Designing an antibody Fv against a RidA family protein

A lysine stands out among the valines and isoleucines at this site, its positive charge projecting from a strand of the target, a RidA family protein from Epibacterium ulvae. The binder is an antibody Fv, with one heavy and one light variable domain.

Target sequence: MKISRQQIVAYVSVRFSGGSSGEQTEAVLQIMKQALEGAGSSMEKVVKVTIYVTDAAHFGPVNEVYERYLSALYPVRSLIAVDAWPLPFDVEIDCIAEV

Starting design: VH: DVQLQESGPSLVKPSQTLSLTCSVTGDSITRQLWSWIRKFPGNRLEYMGYVFSEEIAYYNPSLKSRISITRDTSKNQYYLDLNSVTTEDTATYYCANDDLDYWGQGTLVTVSA VL: DIVLTQSPATLSVTPGNSVSLSCRASQSVSFKLHWYQQKSHESPRLLIKYTSERESGIPSRFRGRGRGTRFRLSINSVETEDFGMYFCQQSLGFHKTFGGGTKLEIK

A model of the two together, with the target as the first chain:
Amino acid sequence: MKISRQQIVAYVSVRFSGGSSGEQTEAVLQIMKQALEGAGSSMEKVVKVTIYVTDAAHFGPVNEVYERYLSALYPVRSLIAVDAWPLPFDVEIDCIAEV
Amino acid sequence: DVQLQESGPSLVKPSQTLSLTCSVTGDSITRQLWSWIRKFPGNRLEYMGYVFSEEIAYYNPSLKSRISITRDTSKNQYYLDLNSVTTEDTATYYCANDDLDYWGQGTLVTVSA
Amino acid sequence: DIVLTQSPATLSVTPGNSVSLSCRASQSVSFKLHWYQQKSHESPRLLIKYTSERESGIPSRFRGRGRGTRFRLSINSVETEDFGMYFCQQSLGFHKTFGGGTKLEIK
């Protein structure tokens, strides 16, 4: 008889309007951190991050902020530029974390 | 370029476990989440789940009690086990990467007495 | 589960004419809706990702649009190589789901 356990995982999606793309990224990551902690998780338990930006010009500023929060933890990461849309934000971050 | 290839039996008897292997080349299996999808007769696609590590996987709720998706980083392979199969599990099974932009060729598995 | 409903189930078209395929979601999927083509005896092929972005190598006659719960795939001036199945797929959250498909066939 095999007995296996599946850990509960959390999916979090955050965006924030206003400011530069770097400032948006800072706000999004702080909100994500709080949401994860509220769900019984933490930034250290993040296994995948997907970052959406409205323009590839945001990759640099976004990445500089991201590296302060997550690069030493090495989650799987996708960084995706999506065609311009009429939205009041330039950055959205989705993550999957274990609980 | 990532390449994926399914392997395993093409015929499984009811009540047995369906076991498939996906061999991944062109990228390390540790760099993405890896998926299993199946296509039933009649062209319906069903996302079955994905694996990230030995301890972290997501399963379609309709399969949760019967499915296991695991990986072996030393072989750069990941696996599907589907327990207690019935003829309703007859389908073409695909492995795919996280974003579903790279797919294996698919393998038809028939469940028949 | 987020249900994706594709219409029509079958679309017959003469090559050279244009078509539009519909995908409706039971709840908003934001911009996270993707389109696949599957020809007989082939694996699904990603055409359009994130509503409107063509995958590399996909001809410009394929265009996606929509938002939230309503999405369309347009094929301008259908070519004979375009016949086959078309599926929409959503990637909001953990659970990815597919639409039931639209078969594009020669009239």
């Amino acid at each position: 008889m095999k007995i296996s356990r599946q850990q509960i995982v959390a999916y979090v999606s955050v965006r924030f309007s206003g400011g530069s793309s770097g400032e948006q990224t800072e706000a999004v990551l702080q909100i994500m951190k709080q949401a994860l902690e509220g769900a019984g998780s933490s930034m250290e338990k993040v296994v995948k991050v997907t970052i959406y930006v409205t323009d590839a010009a945001h990759f640099g500023p976004v990445n500089e902020v991201y590296e302060r929060y997550l690069s030493a933890l090495y989650p799987v990461r996708s960084l995706i530029a999506v065609d311009a849309w009429p939205l009041p934000f330039d950055v959205e971050i989705d993550c999957i974390a274990e609980v | 370029d990532v390449q994926l290839q399914e392997s395993g039996p093409s015929l499984v008897k009811p009540s047995q476990t369906l076991s498939l292997t996906c061999s991944v080349t062109g990228d390390s299996i540790t760099r993405q989440l890896w998926s299993w999808i199946r296509k039933f007769p009649g062209n319906r696609l069903e996302y079955m789940g994905y694996v990230f590590s030995e301890e972290i996987a997501y399963y379609n709720p309709s399969l949760k009690s019967r499915i296991s998706i695991t990986r072996d980083t030393s072989k750069n392979q990941y696996y599907l086990d589907l327990n207690s199969v019935t003829t309703e599990d007859t389908a073409t099974y695909y492995c795919a990467n996280d974003d579903l932009d790279y797919w294996g060729q698919g393998t038809l598995v028939t469940v028949s007495a | 589960d987020i249900v994706l409903t594709q219409s029509p189930a079958t679309l017959s078209v003469t090559p050279g004419n244009s078509v539009s395929l519909s995908c409706r979601a039971s709840q908003s999927v934001s911009f996270k809706l993707h389109w696949y083509q599957q020809k007989s005896h082939e694996s699904p092929r990603l055409l359009i990702k994130y509503t409107s972005e063509r995958e590399s190598g996909i001809p410009s006659r394929f265009r996606g649009r929509g938002r939230g719960t309503r999405f369309r795939l347009s094929i301008n001036s259908v070519e004979t190589e375009d016949f086959g199945m078309y599926f929409c797929q959503q990637s909001l959250g953990f659970h990815k789901t597919f639409g039931g498909g639209t078969k594009l066939e020669i009239k």

Residues are numbered sequentially along each chain, without a standard antibody scheme. The lysine is target K48. All structures here are modelled, and every effect on binding is a computed judgement of the interface, with nothing measured. Each variant is compared with the parent, meaning the best design so far.

Problem: What does light F94R, in CDR-L3, do to the starting design?

Solution: It is predicted to impair binding. Light F94 rests against target V9, Y11 and I96, whereas arginine makes only a hydrogen bond to the V9 backbone. Light K32 also loses its hydrogen bond to target Y11. A positive charge probably suits this largely hydrophobic patch poorly. The parent is kept.

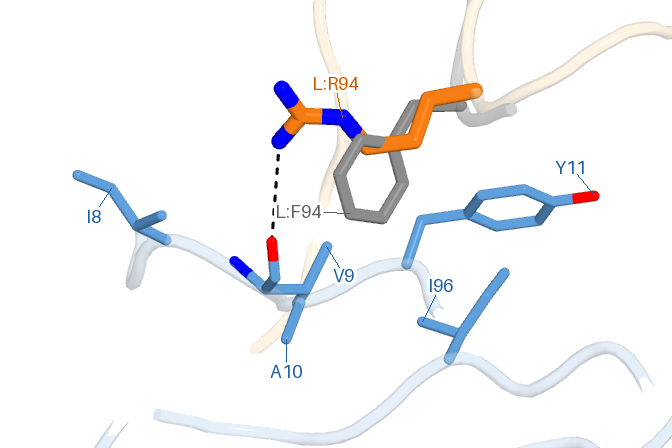
Light F94R near target V9, Y11 and I96, with the old side chain gray, the new one orange and target residues blue. Dashes in these pictures mark polar contacts in a single prediction; the discussion ignores those that don't recur across predictions.

Problem: How does the CDR-H2 pair heavy F52V + I56L fare?

Solution: Predicted binding is essentially unchanged. The smaller valine keeps contact with target V47 but loses V76, while leucine holds on to target V47 and E98 and adds V9. Both positions remain hydrophobic, and the loss and gain may balance. Neither mutation is carried forward.

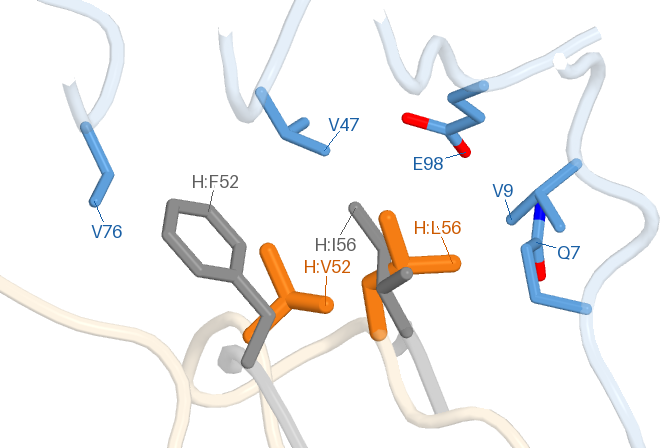
Heavy F52V + I56L with target V9, V47, V76 and E98.

Problem: What happens with light F94R + K96P, both in CDR-L3?

Solution: Predicted binding is reduced. Arginine gives up the phenylalanine's contacts with target V9, Y11 and I96 and merely grazes I8. Light position 96 has no lasting contact as either lysine or proline. Since light F94R also does poorly alone, it is the likelier cause. The parent stays.

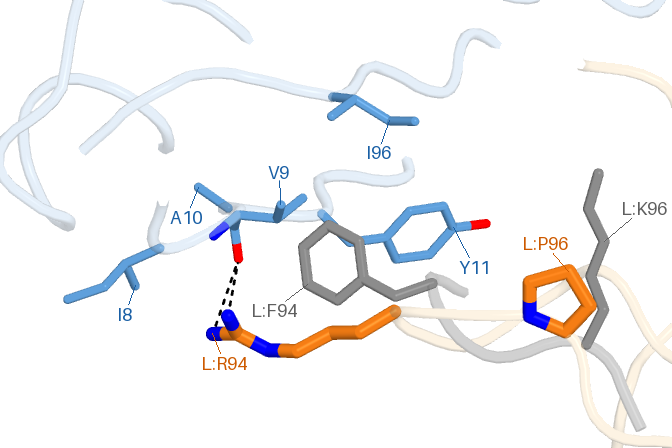
Light F94R + K96P with target I8, V9, Y11 and I96.

Problem: What is the effect of heavy F52Y + light F94G?

Solution: The pair makes little difference to predicted binding and is set aside. Tyrosine meets target V47 and V76 as phenylalanine does. Glycine, with no side chain, retains only a faint contact with target Y11. Unless the tyrosine compensates, this suggests that the ring at light 94 is dispensable and that arginine's trouble goes beyond lost packing.

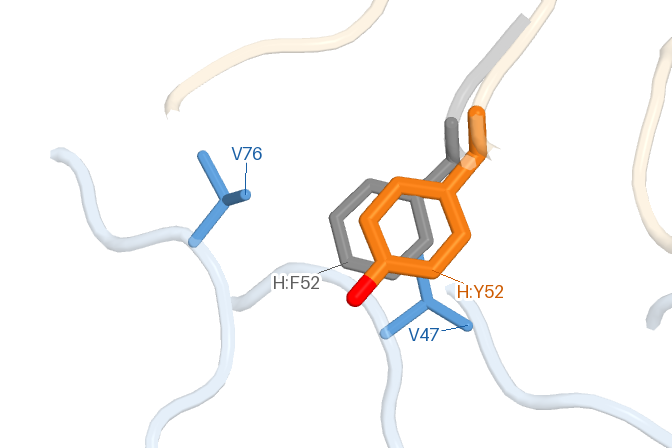
Heavy F52Y beside target V47 and V76.

Problem: How does the design respond to heavy A57N in CDR-H2 + heavy D98E in CDR-H3?

Solution: The combination is predicted to impair binding, and the variant cannot be placed reliably on the target. In the parent, heavy A57 only brushes target Q6, while heavy D98 lies against target K48 and forms a salt bridge with it. Glutamate keeps the charge but is longer, which may upset that fit, though the asparagine could also be responsible. Both are dropped.

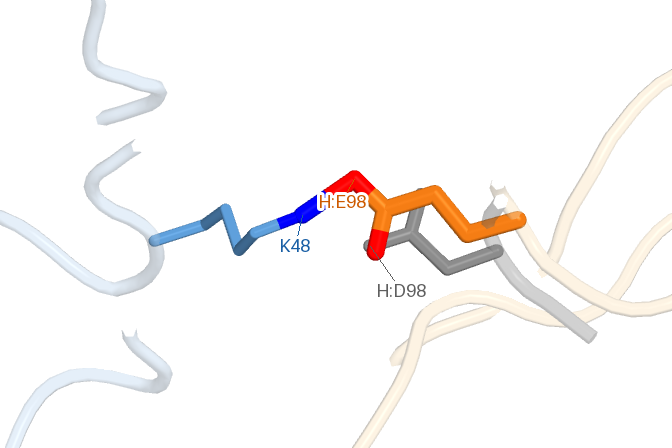
Heavy D98E beside target K48.

Problem: What comes of heavy F52Y + I56Q?

Solution: Predicted binding stays about level. Tyrosine keeps target V47 and trades V76 for E98. Glutamine leaves the isoleucine's partners, target V47 and E98, to lie against Q7 and hydrogen bond with it. This part of CDR-H2 apparently accommodates a polar alternative. The parent is retained.

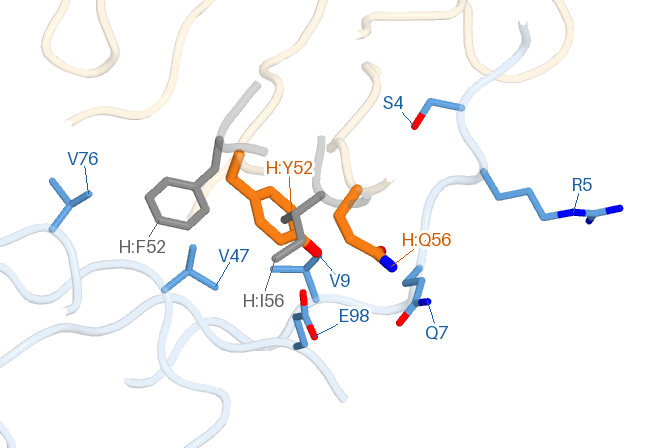
Heavy F52Y + I56Q with target Q7, V47, V76 and E98.

Problem: What does light K32Q, in CDR-L1, do?

Solution: Predicted binding is sharply reduced, and the model finds no dependable arrangement for the complex. The parent's lysine forms salt bridges with target E92 and D94, hydrogen bonds to Y11 and leans on Y52. Glutamine can hydrogen bond but is neutral, so the likely cost is the lost positive charge beside these acids. The lysine stays.

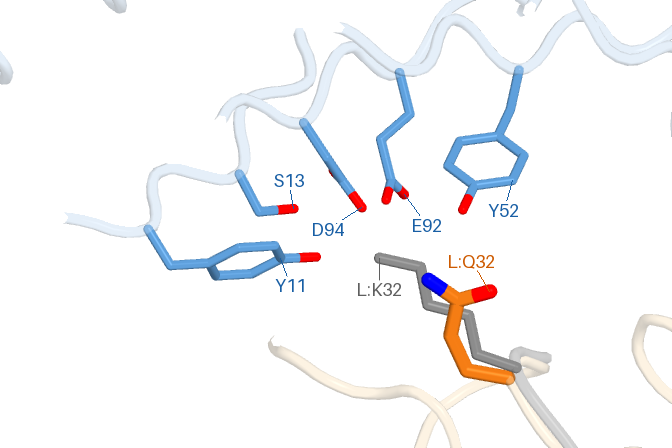
Light K32Q with target Y11, Y52, E92 and D94, the variant overlaid on the parent's pose.

Problem: How does heavy I56L + light E53N compare with the parent?

Solution: It is predicted to improve binding and becomes the new parent. In CDR-L2, light E53 touches target V82 and D83 and hydrogen bonds to the D83 backbone, but brings its negative charge close to that aspartate. Neutral asparagine stays against D83 and bonds to the backbone of both A81 and D83. Heavy L56 keeps target E98 but not V47, heavy F52 gains target I96, and light F31 loses target E92. Relief of charge repulsion is a plausible explanation, although neither mutation is tested alone.

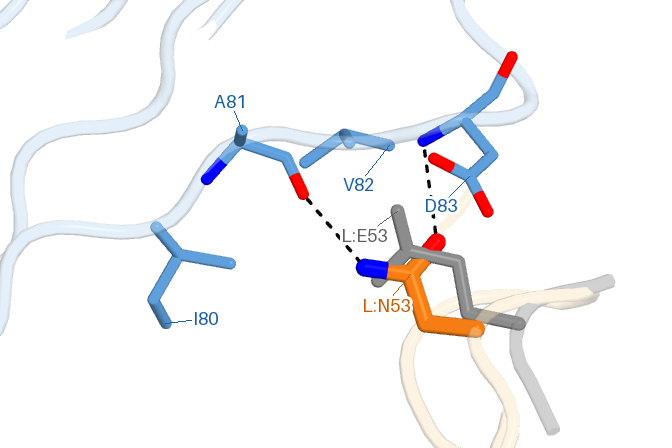
Light E53N with target A81, V82 and D83.

Problem: What follows from light F31L + N53E?

Solution: The pair is predicted to impair binding severely, leaving the binder's position uncertain. In the parent, light F31 of CDR-L1 nestles against target Y52, V82 and W85, a surface that leucine may cover less well. Light N53E replaces the backbone-bonding asparagine and presumably restores the repulsion with target D83. The starting design has a confident enough fit to define its contacts with that glutamate present, so losing the ring probably contributes. The variant is discarded.

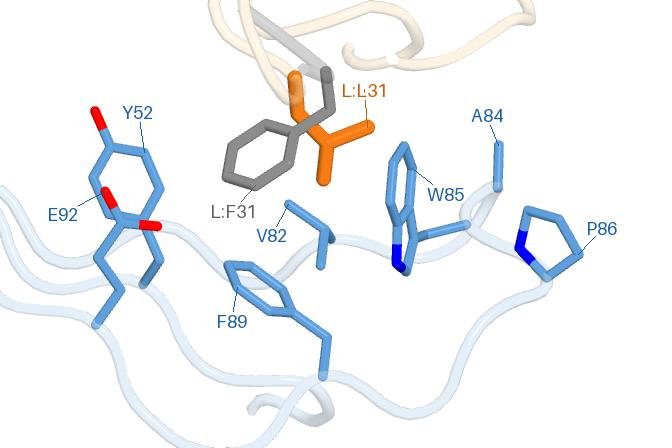
Light F31L with target Y52, V82 and W85.

Problem: What is the result of heavy Y59G, in CDR-H2?

Solution: There is no clear change in predicted binding. Tyrosine lies against target Q6, which glycine hardly reaches, so this contact with a target loop seems to contribute little. The parent continues with its tyrosine.

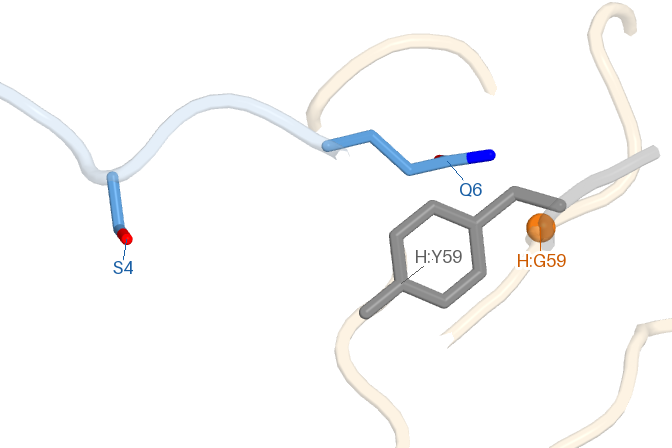
Heavy Y59G with target S4 and Q6.

Problem: What about heavy Y58W in CDR-H2 + light S52G in CDR-L2?

Solution: Predicted binding is improved, and both mutations pass into the new parent. Heavy 58 makes no persistent target contact as either residue, and light 52 only skims target D83 and A84 before and after. Elsewhere, light F94 picks up target A10. These contacts do not explain the gain or show which mutation provides it.

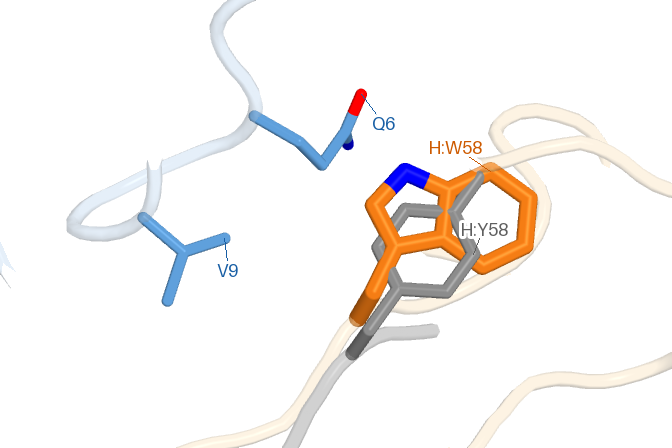
Heavy Y58W with target Q6 and V9.

Problem: How does heavy E55V in CDR-H2 + heavy D99E in CDR-H3 perform?

Solution: Predicted binding is much the same. Heavy 55 has no steady partner in either version. Glutamate at heavy 99 preserves the aspartate's salt bridge to target K48, although neighbouring heavy D98 no longer packs against that lysine. Either acid appears to serve at heavy 99. The parent is unchanged.

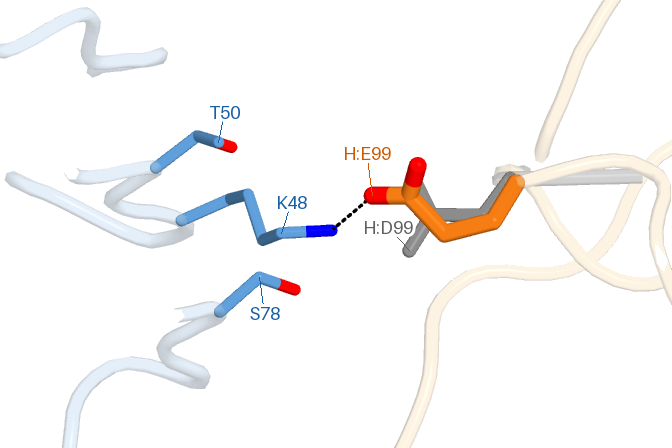
Heavy D99E with target K48, T50 and S78.

Problem: What does the CDR-H1 pair heavy R31L + Q32T do?

Solution: It is predicted to impair binding. Both original residues lightly touch target V76, and neither replacement keeps a regular contact. Light K32 regains its hydrogen bond to target Y11. Such small shifts do not account for the decline. Neither mutation is kept.

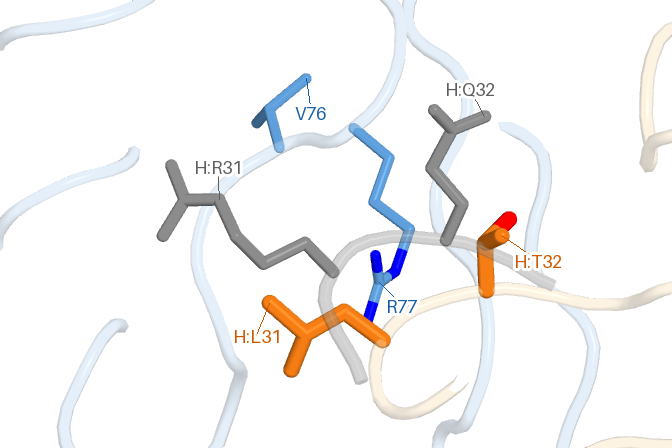
Heavy R31L + Q32T with target V76 and R77.

Problem: What is the outcome of light F31R + F94K?

Solution: Predicted binding falls steeply, and no trustworthy pose emerges. In the parent, light F31 contacts target Y52, V82 and W85, while light F94 contacts target V9, A10, Y11 and I96. Each mutation puts a positive charge where a ring meets a mostly hydrophobic surface. Both probably fit poorly, but their shares cannot be separated. The parent stands.

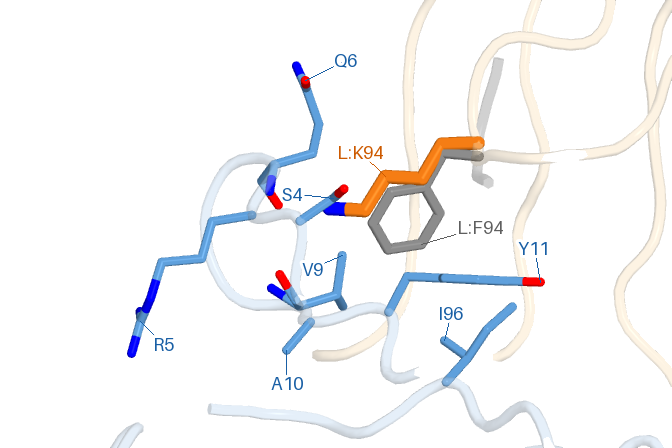
Light F94K with target V9, A10, Y11 and I96, the variant overlaid on the parent's pose.

Problem: How does light F94I fare?

Solution: This mutation is predicted to improve binding and is carried forward. Isoleucine keeps target V9 and Y11 while releasing A10 and I96, and heavy Y50 also loses target I96. Meanwhile, the backbone of light L92 gains a hydrogen bond to target Y11. A compact hydrophobic side chain may let CDR-L3 settle better. That reading fits the tolerance of glycine and the poor showing of the arginine and lysine variants.

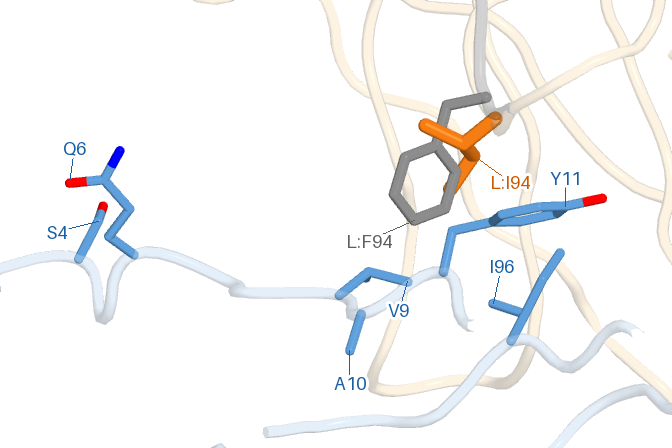
Light F94I with target V9, A10, Y11 and I96.

Problem: What does heavy R31L do on its own?

Solution: Predicted binding is greatly reduced. Leucine, like arginine, makes only glancing contact with target V76, and heavy F52 loses target I96. The contacts offer little explanation for so large a drop. Both variants containing this mutation do poorly, so the arginine may matter indirectly, perhaps through loop shape or overall charge. It is retained.

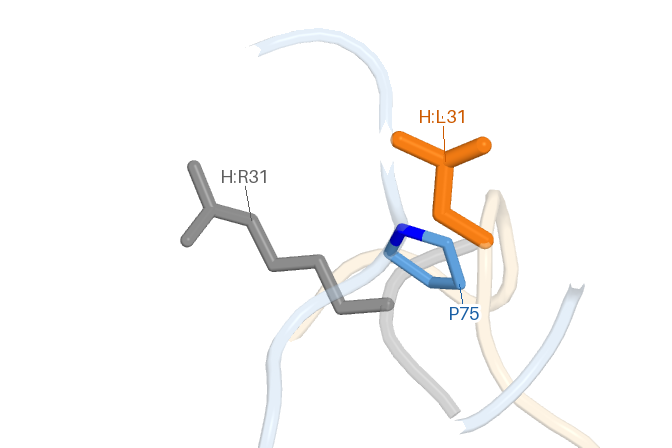
Heavy R31L near target P75, with the parent overlaid on the variant's pose.

Problem: What happens with light S30G in CDR-L1 + light L92N in CDR-L3?

Solution: Predicted binding holds roughly steady. Glycine loses the serine's marginal contact with target L87. With asparagine at light 92, the backbone hydrogen bond to target Y11 fades to a slight touch, so that bond alone is unlikely to explain the benefit of light F94I. The parent remains.

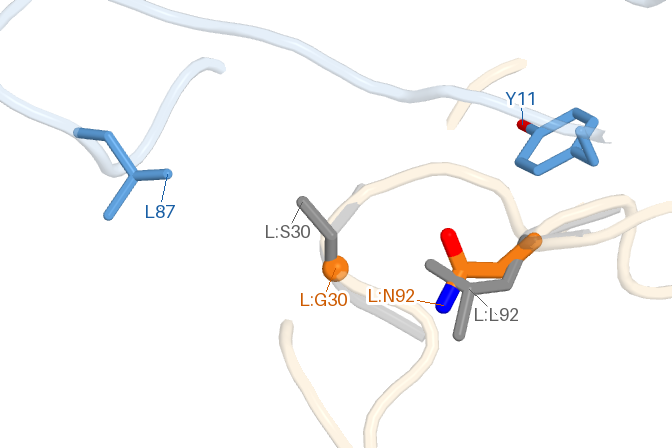
Light S30G + L92N with target Y11 and L87.

Problem: What is the effect of heavy L56F + light G93E?

Solution: Together they are predicted to impair binding. Phenylalanine keeps target V9 and E98, leaves Q7 and spreads onto V47, I96 and A97. However, heavy F52 loses target I96 and light I94 loses target V9. In CDR-L3, glutamate forfeits the glycine's faint contact with target Y11. The larger ring may crowd its neighbours, or the loop may need glycine's flexibility. Neither mutation is adopted.

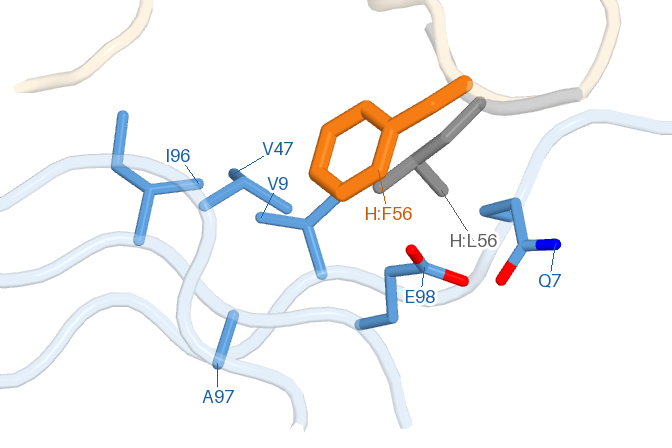
Heavy L56F with target Q7, V9, V47, I96, A97 and E98.

The best design overall is the parent established by light F94I. It carries heavy I56L + Y58W and light S52G + E53N + F94I. Its predicted binding is far better than that of the starting design, and its interface is modelled with confidence.

Final design: VH: DVQLQESGPSLVKPSQTLSLTCSVTGDSITRQLWSWIRKFPGNRLEYMGYVFSEELAWYNPSLKSRISITRDTSKNQYYLDLNSVTTEDTATYYCANDDLDYWGQGTLVTVSA VL: DIVLTQSPATLSVTPGNSVSLSCRASQSVSFKLHWYQQKSHESPRLLIKYTGNRESGIPSRFRGRGRGTRFRLSINSVETEDFGMYFCQQSLGIHKTFGGGTKLEIK

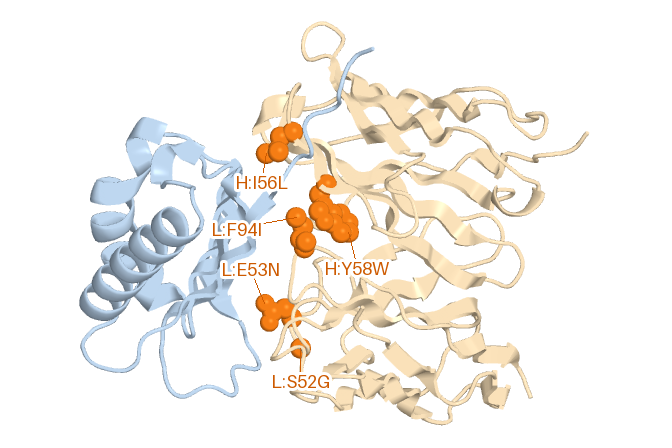
The final complex, with the target pale blue, the binder pale orange and side chains that differ from the start as orange spheres.

The predictions favor a binder that matches the target's charges. Target E92 and D94 call for a positive partner, supplied by light K32. Target K48 is met by the acids heavy D98 and D99, with heavy L33 alongside. Glutamate is tolerated at heavy 99, while aspartate is the safer choice at heavy 98. Beside target D83, the favored design has a neutral hydrogen bonder, light N53, engaging the backbone.

Around these polar contacts, the predictions favor hydrophobic side chains of suitable size. Light F31 sets an aromatic ring against target Y52, V82, W85 and P86, and light Y50 covers target Y52 and I80. Light I94 gives target V9 and Y11 a compact partner. Heavy F52 and L56 cover the region around target V9, V47, I96 and E98 with some latitude, and heavy Y59 appears expendable.

The predictions argue against neutralizing light K32, putting a positive charge at light 94, or replacing heavy R31 with leucine. Evidence from paired mutations also cautions against an acid at light 53, loss of the ring at light 31, and extra bulk at heavy 56 combined with an acid at light 93.